Scientist: What stands out on this target is a tryptophan in the loop just before a pair of cysteines, a broad aromatic surface with charged residues around it. The target is a putative thioredoxin, TrxA, from Helicobacter, and the binder is a small helical protein. I want to know which substitutions improve the binder here.
Target sequence: MQNITEKEYGQVTKEGLVVVEFGASWCPDCVRIEPIMQALSKEYEGKVKFYKVNFDDAESLKETLNIRRIPTLLFFKNGVEVGERLIEPGNRLVIENAIKALF
Starting binder sequence: DRKEAARRAAEKFYELYKKEGRLSEEEARELIRFLKELGLKDRDDEYLFYRITYELYGLKAAVEAHDKVKDYFQ

The two are predicted to dock like this:
């Protein structure tokens, strides 16, 4: 999964099917889902773009988007945030179902 | 300041943790009491505590700290 800055957020979410994760390396819940996210990003390579934003380095963006807990996953279809955000998801089924809903 | 308070909390956590690599229920209550005495109570304090614990003692320690105190910060 590609790490991005808050400056890149608007560009990478503009087109296609996109998943953005807000997280941090010190966050135990983020670490728990990391293998799930890596596997899903590989399975959907070429179909869905996966990006990670560092919660500690995105102060303005997280305030604008009201990101208060991590990990938080946002889903975009052609520049529009769709579905419900996943706040602190803990299992593959929940995450993958949200990805499949993008199609 | 909040950073120094979180550092003291991380050090207190580790003194309890290092004996067995985990906290007993009683030790967790002792740590929570110490967090209260330091005035650490909101989401920013919680994340600062986890971050400093991770920096000082590594991920395994931070996971244990999280597991024992997350309900206090909720």
């Amino acid at each position: 999964m590609q790490n991005i800055t808050e400056k890149e957020y608007g560009q990478v979410t503009k087109e296609g099917l996109v998943v953005v994760e807000f997280g941090a390396s010190w966050c135990p819940d983020c670490v728990r889902i990391e293998p799930i996210m890596q596997a899903l990003s590989k399975e959907y390579e070429g179909k869905v773009k996966f990006y990670k934003v560092n919660f500690d380095d995105a102060e303005s963006l997280k305030e604008t988007l009201n990101i208060r807990r991590i990990p938080t996953l946002l889903f975009f279809k052609n520049g529009v945030e769709v579905g419900e955000r996943l706040i602190e998801p803990g299992n593959r089924l929940v995450i993958e179902n949200a990805i499949k809903a993008l199609f | 300041d909040r950073k120094e308070a979180a550092r003291r909390a991380a050090e207190k956590f580790y003194e309890l943790y290092k004996k067995e690599g985990r906290l007993s229920e009683e030790e967790a209550r002792e740590l929570i009491r110490f967090l209260k005495e330091l005035g650490l109570k909101d989401r920013d304090d919680e994340y600062l505590f986890y971050r400093i614990t991770y920096e000082l003692y590594g991920l395994k320690a931070a996971v244990e700290a999280h597991d024992k105190v997350k309900d206090y910060f909720q």

Colleague: The tryptophan is W26. In the starting model, the binder's helix 3 covers it with Y47, Y50, R51 and Y54, and R51 also forms a salt bridge with the target's D56. Helix 4 lies over the target's helix, with L59 on V31 and both V63 and H66 on P28. These structures, and every effect on binding we discuss, come from a structure prediction model's view of the interface; nothing has been measured.

Scientist: Take helix 4 first. The binder's H66 rests against the target's P28 and does little else. I'm tempted to drop H66S from the panel. Would that mean missing a better binder?

Colleague: Yes, keep it; the prediction is better binding, so H66S joins the parent sequence. S66 still touches P28 and adds a hydrogen bond to the target's R32. Nearby, the binder's Y50 now reaches P28 and K70 pairs with D29. A small polar side chain probably suits this spot better than a bulky ring.

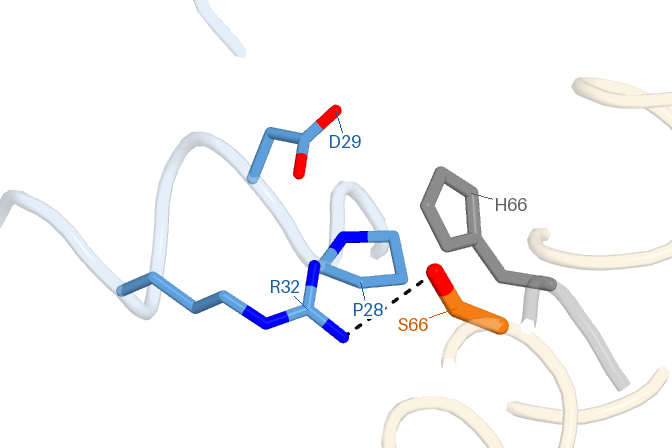
Close-up of H66S, with the old side chain in gray, the new one in orange and the target's P28, D29 and R32 in blue. Dashes in these pictures mark polar contacts in a single prediction; the text goes by what most predictions agree on, which may be fewer bonds.

Scientist: One turn earlier in helix 4, the binder's V63 makes only slight contact with the target's P28 and R32. Is the V63M variant predicted to strengthen or weaken binding to the target?

Colleague: Predicted to strengthen it, and M63 is carried forward. It lies against P28, V31 and R32. The likely reason is length: methionine is nonpolar like valine but extends further, so it can cover more of the target's helix.

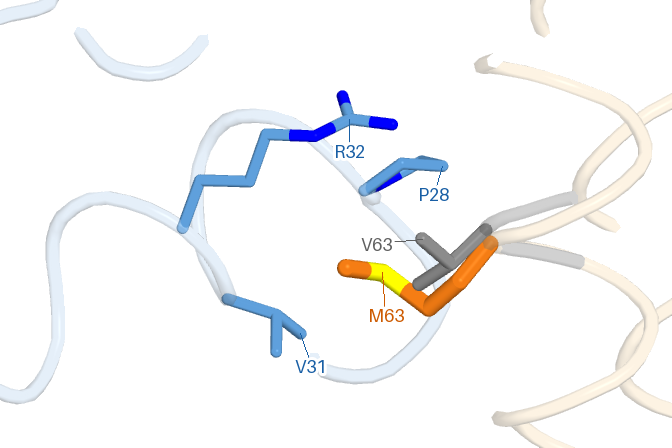
Close-up of V63M, showing the target's P28, V31 and R32.

Scientist: The binder's D42 sits in a loop and has no steady contact with the target. Should D42S go into the affinity-maturation round?

Colleague: Optional; predicted binding seems unaffected, and the parent sequence keeps D42. S42 has no steady contact either. With nothing touching the target before or after, a neutral result is unsurprising.

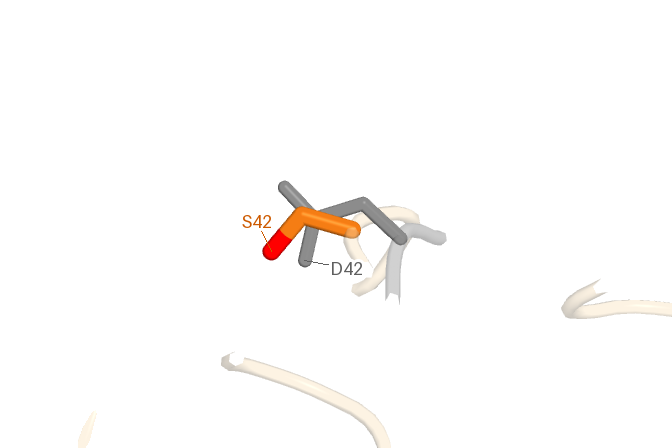
Close-up of D42S, where no target residue is close enough to be drawn.

Scientist: Back in helix 3, the binder's Y50 now packs against the target's P28. Would the binder bind better or worse after Y50W?

Colleague: Much worse, according to the prediction, so Y50 stays. The contacts don't explain it: W50 keeps P28 and even gains W26. Perhaps the larger ring system is simply too bulky here, but that is a guess.

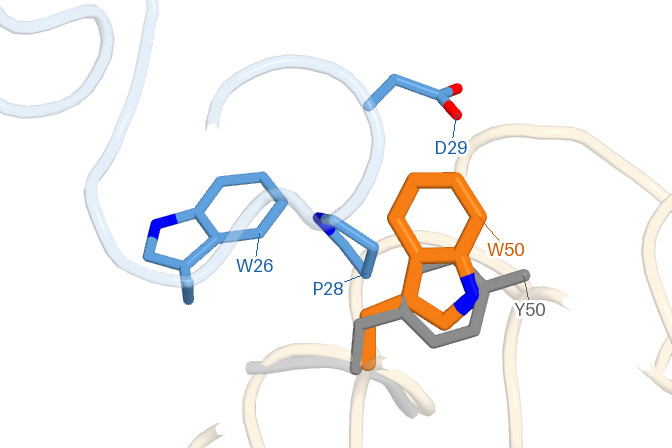
Close-up of Y50W, showing the target's W26, P28 and D29.

Scientist: The binder's Y47, also in helix 3, packs on the target's W26, R69 and I70, and its side chain hydrogen-bonds to the backbone of I70. Can you tell me whether Y47D improves or worsens binding to the target?

Colleague: It improves it, by prediction, and D47 enters the parent sequence. The contact with I70 goes, but D47 still touches W26 and forms a salt bridge with R69. The binder's D44 also pairs with R69 now. Negative charge beside that arginine plausibly outweighs what the tyrosine offered.

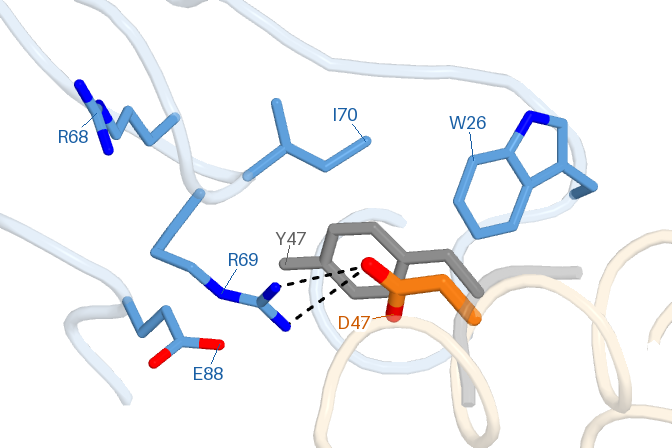
Close-up of Y47D, showing target residues including W26, R69 and I70.

Scientist: If aspartate works there, consider the binder's Y54, further along helix 3, which packs on the target's S25 and W26. I'm tempted to drop Y54D from the panel. Would that mean missing a better binder?

Colleague: No, drop it; binding is predicted to fall sharply, and Y54 remains. The model no longer places this variant reliably, so its contacts can't be read. Aspartate is small and charged, and probably a poor replacement for an aromatic ring facing W26.

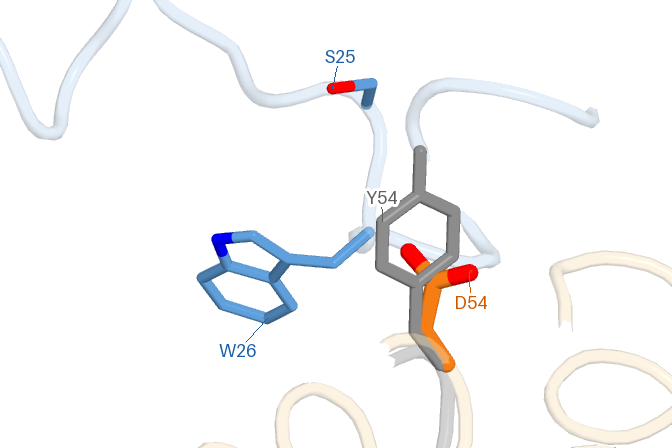
Close-up of Y54D, with the variant laid onto the earlier design's pose beside the target's S25 and W26.

Scientist: Then keep the ring and remove only the hydroxyl. With the same starting contacts to S25 and W26, is the Y54F variant predicted to strengthen or weaken binding to the target?

Colleague: Predicted to weaken it, again by a wide margin, so the parent sequence is unchanged. F54 still packs on W26 but loses S25, and the salt bridge between the binder's D44 and the target's R69 disappears too. The ring alone seems not to be enough; the tyrosine's polar hydroxyl probably matters.

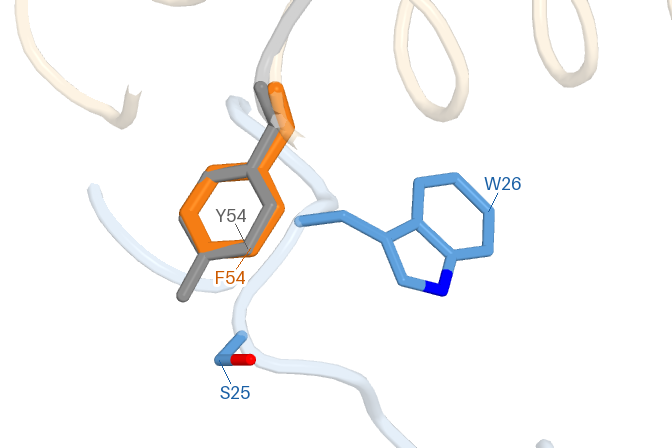
Close-up of Y54F, showing the target's S25 and W26.

Scientist: Return to the binder's S66, which touches the target's P28 and hydrogen-bonds to R32. Should S66Q go into the affinity-maturation round?

Colleague: No; it seems to undermine binding in the prediction, and S66 stays. Yet Q66 keeps P28 and hydrogen-bonds to both D29 and R32, so the contacts alone would suggest otherwise. Its greater size may cost more than the added hydrogen bond returns.

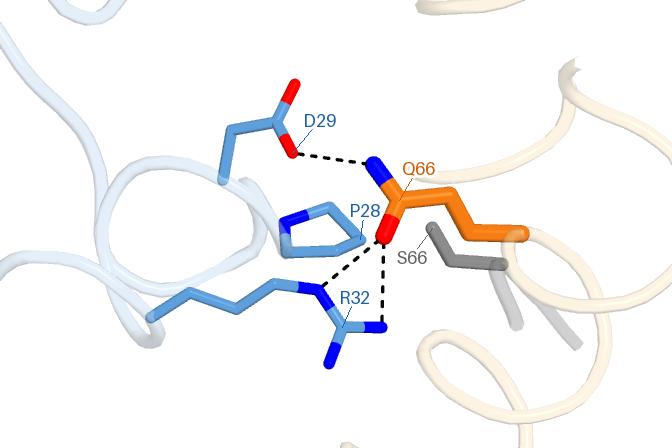
Close-up of S66Q, showing the target's P28, D29 and R32.

Scientist: And going smaller? S66 has those same contacts with P28 and R32 to lose. Would the binder bind better or worse after S66G?

Colleague: Far worse, apparently, on the model's estimate, so S66 is retained. G66 has no side chain to hydrogen-bond with R32 and is left with only a faint contact with P28. The salt bridge between the binder's D44 and R69 is also lost. Losing serine's hydroxyl is a likely part of the cost.

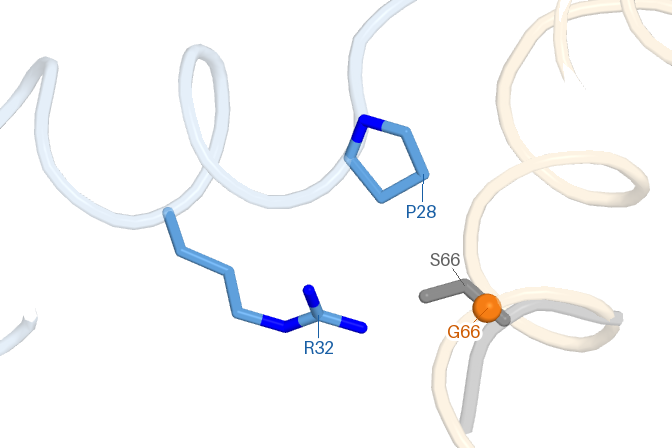
Close-up of S66G, showing the target's P28 and R32.

Scientist: At the binder's Y54, against S25 and W26, there is also a polar option without a charge. Can you tell me whether Y54Q improves or worsens binding to the target?

Colleague: It worsens it, with a large predicted drop, and Y54 holds its place. The model finds no dependable placement for the variant, so there are no contacts to interpret. Glutamine is polar but has no aromatic ring to set against W26, which is probably the problem.

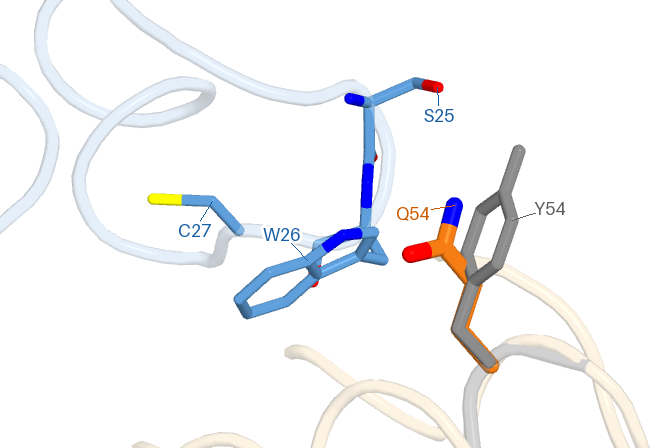
Close-up of Y54Q, with the variant laid onto the earlier design's pose beside the target's S25, W26 and C27.

Scientist: For the binder's S66, next to P28 and R32, a compact nonpolar side chain is another possibility. I'm tempted to drop S66V from the panel. Would that mean missing a better binder?

Colleague: No, drop it; predicted binding declines steeply, and the parent sequence stands. The variant's position is too uncertain to read contacts from. Valine is still fairly small but can't hydrogen-bond through its side chain, so lost polarity is the likely fault.

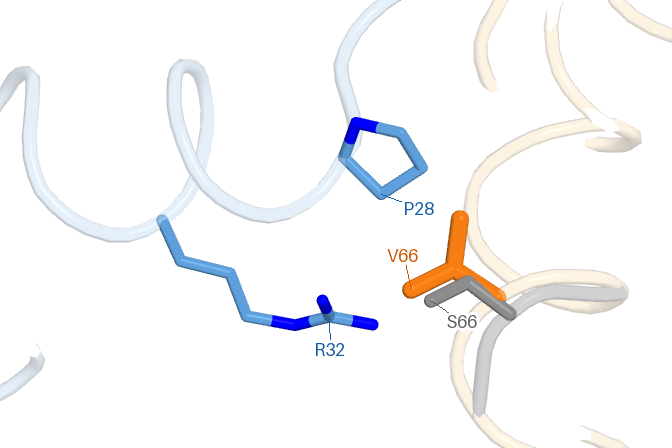
Close-up of S66V, with the variant laid onto the earlier design's pose beside the target's P28 and R32.

Scientist: The binder's Y50 packs on P28, and methionine would be slimmer than tryptophan. Is the Y50M variant predicted to strengthen or weaken binding to the target?

Colleague: Neither; predicted binding stays about the same, so Y50 is kept. M50 touches both P28 and W26. This position seems to accept a flexible nonpolar side chain as readily as the tyrosine.

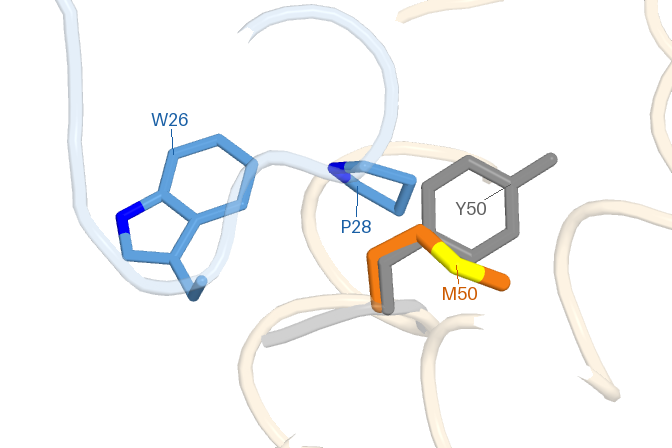
Close-up of Y50M, showing the target's W26 and P28.

Scientist: The binder's M63 lies on P28, V31 and R32. A negative charge might pair with that arginine. Should M63E go into the affinity-maturation round?

Colleague: No; it seems to undermine binding badly in the prediction, and M63 stays. The model can't place the variant with confidence, so the hoped-for pairing can't be confirmed. A charged group is probably unwelcome against nonpolar P28 and V31.

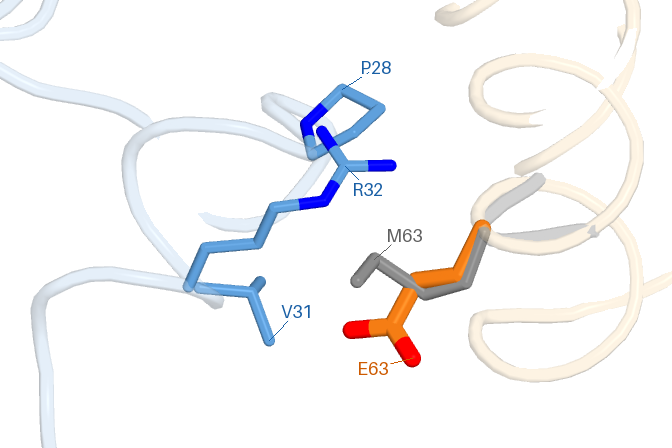
Close-up of M63E, with the variant laid onto the earlier design's pose beside the target's P28, V31 and R32.

Scientist: The binder's D47 touches W26 and forms a salt bridge with R69. Glutamate has the same charge on a longer side chain. Would the binder bind better or worse after D47E?

Colleague: Much worse, by prediction, so D47 remains. E47 still packs on W26, but its salt bridge with R69 is gone and it now sits near the target's E88, another negative charge. The extra length probably puts the charge in a less favorable place.

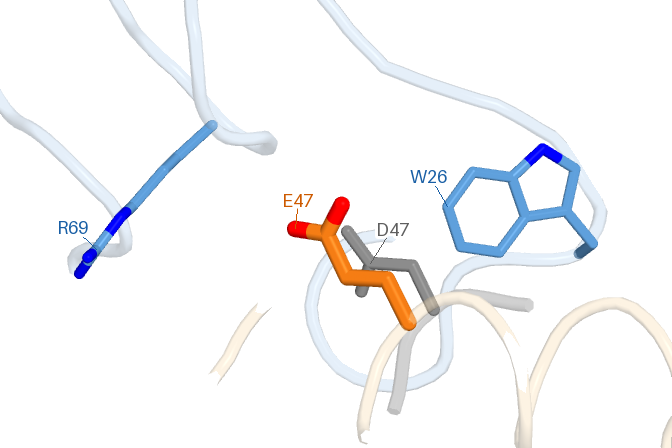
Close-up of D47E, showing the target's W26 and R69.

Scientist: Now keep the size of D47 but remove the charge that pairs with R69. Can you tell me whether D47N improves or worsens binding to the target?

Colleague: It worsens it, the model predicts, though less severely than glutamate does, and D47 stays. N47 keeps W26 and loses the salt bridge with R69. Since the two side chains are nearly the same size, the missing charge is the likely cause.

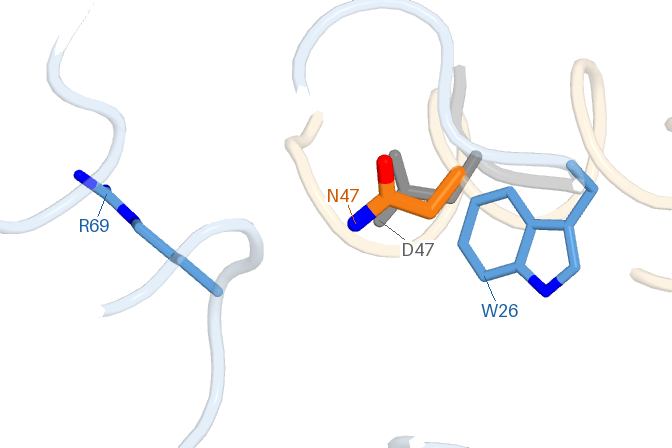
Close-up of D47N, showing the target's W26 and R69.

Scientist: The binder's R51 packs on W26 and forms a salt bridge with the target's D56. I'm tempted to drop R51L from the panel. Would that mean missing a better binder?

Colleague: No, drop it; a large decline in binding is predicted, and R51 is kept. The model gives no trustworthy placement for L51. Leucine could offer W26 a nonpolar surface, but it has no positive charge for D56, which probably accounts for much of the loss.

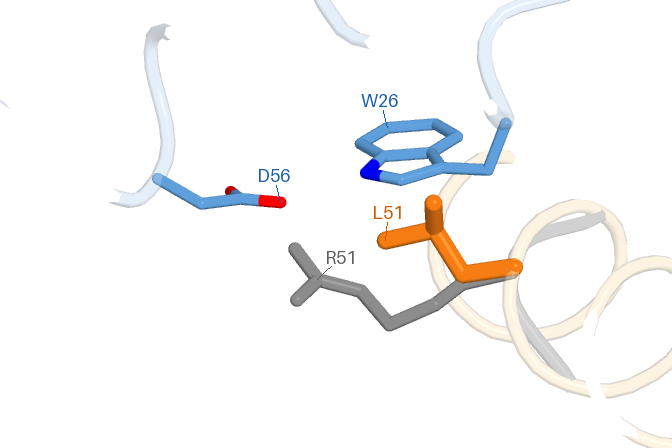
Close-up of R51L, with the variant laid onto the earlier design's pose beside the target's W26 and D56.

Scientist: Once more at the binder's S66, with its P28 contact and R32 hydrogen bond: is the S66Y variant predicted to strengthen or weaken binding to the target?

Colleague: Predicted to weaken it, so S66 stays. Y66 spreads over P28, D29 and R32 and hydrogen-bonds to D29, but no longer to R32. More contact doesn't help here, and the larger side chain may fit poorly.

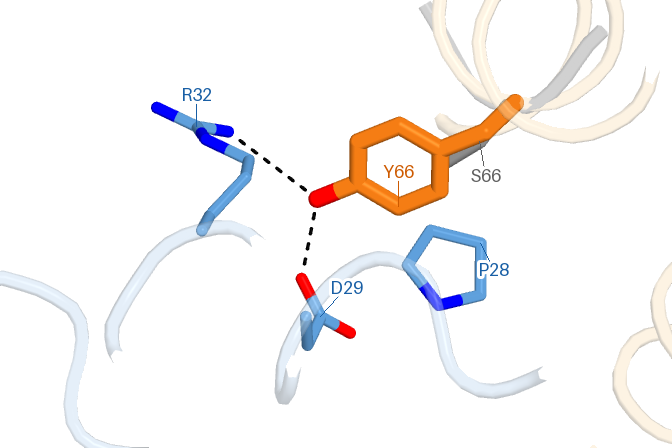
Close-up of S66Y, showing the target's P28, D29 and R32.

Scientist: The binder's R51 could instead become the other long, positively charged residue, with W26 and D56 still in reach. Should R51K go into the affinity-maturation round?

Colleague: Yes; it seems to boost binding in the prediction, and K51 joins the parent sequence. It packs on W26 and pairs with D56, just as arginine does. Retaining the charge explains why the swap is tolerated, but the contacts don't show why it is better.

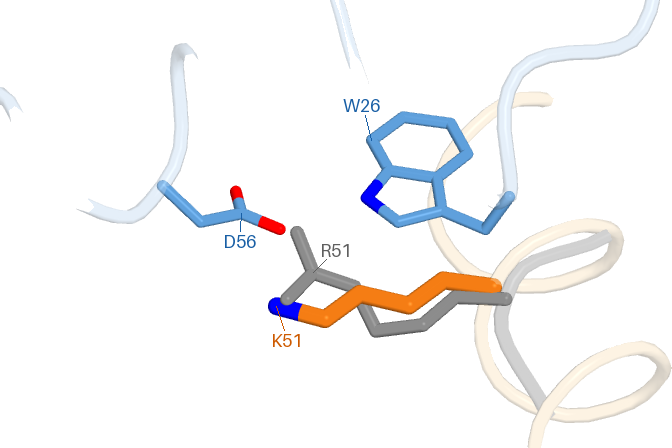
Close-up of R51K, showing the target's W26 and D56.

Scientist: At the start of helix 4, the binder's L59 packs on the target's V31. Would the binder bind better or worse after L59M?

Colleague: Neither, it should be similar, as far as the model can tell, and L59 stays. M59 touches W26 as well as V31, and the backbone of the binder's M63 gains a hydrogen bond to R32. Against that, the salt bridge between D44 and R69 is lost. Those changes may roughly cancel.

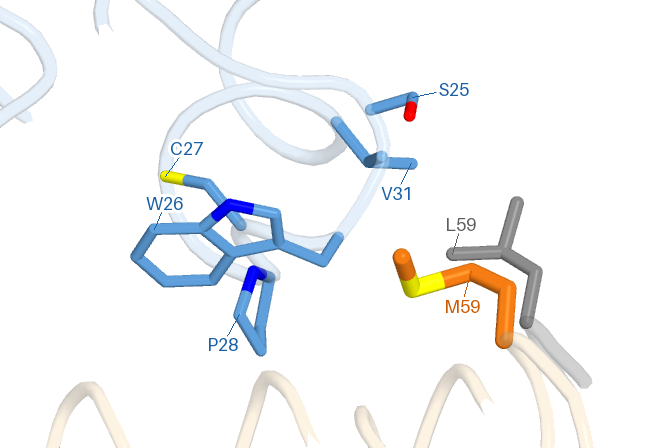
Close-up of L59M, showing target residues including W26, P28 and V31.

Scientist: So which design is the overall best, and how does it compare with the start?

Colleague: It is the parent sequence as it now stands, carrying H66S, V63M, Y47D and R51K. It is predicted to bind far better than the starting design, and the model is confident of the interface.
Final binder sequence: DRKEAARRAAEKFYELYKKEGRLSEEEARELIRFLKELGLKDRDDEDLFYKITYELYGLKAAMEASDKVKDYFQ

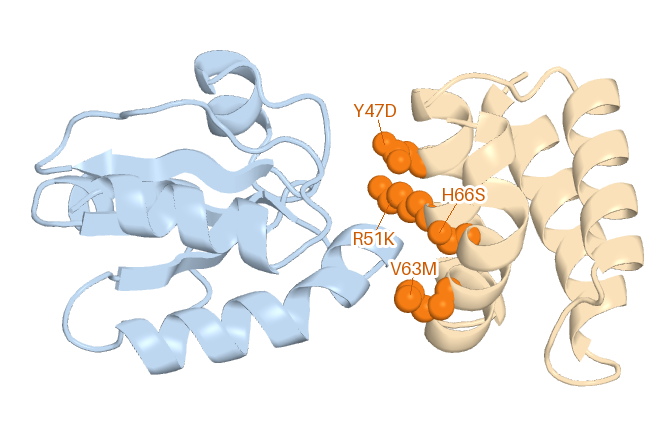
The whole final complex, with the target in pale blue, the binder in pale orange and the side chains that differ from the start as orange spheres.

Scientist: What does this target want from a binder, then?

Colleague: Around W26, the predictions favor a tyrosine at binder position 54; losing either the ring or just the hydroxyl is costly. Position 51 wants a long, positively charged side chain that can lie on W26 and pair with D56, with lysine ahead of arginine. Position 47 wants aspartate, whose short, negative side chain suits R69. Avoid asparagine, which lacks the charge, and glutamate, which has it but reaches too far.

Scientist: And over the target's helix?

Colleague: Position 66 wants serine, small and able to hydrogen-bond with R32. Glycine and valine lose that ability, while histidine, glutamine and tyrosine are all larger and all predicted to be worse. Position 63 favors a long nonpolar side chain over P28 and V31, and a negative charge there is best avoided. Positions 50 and 59 are more forgiving: methionine does about as well as the original at each, though tryptophan at 50 should be avoided. The binder's D44, D67 and K70 also form salt bridges, with R69, R32 and D29 respectively, but no substitution tests them directly, so their value remains an inference. The broader lesson is that extra contacts are a poor guide by themselves: here, the predictions reward matched charge and suitable size.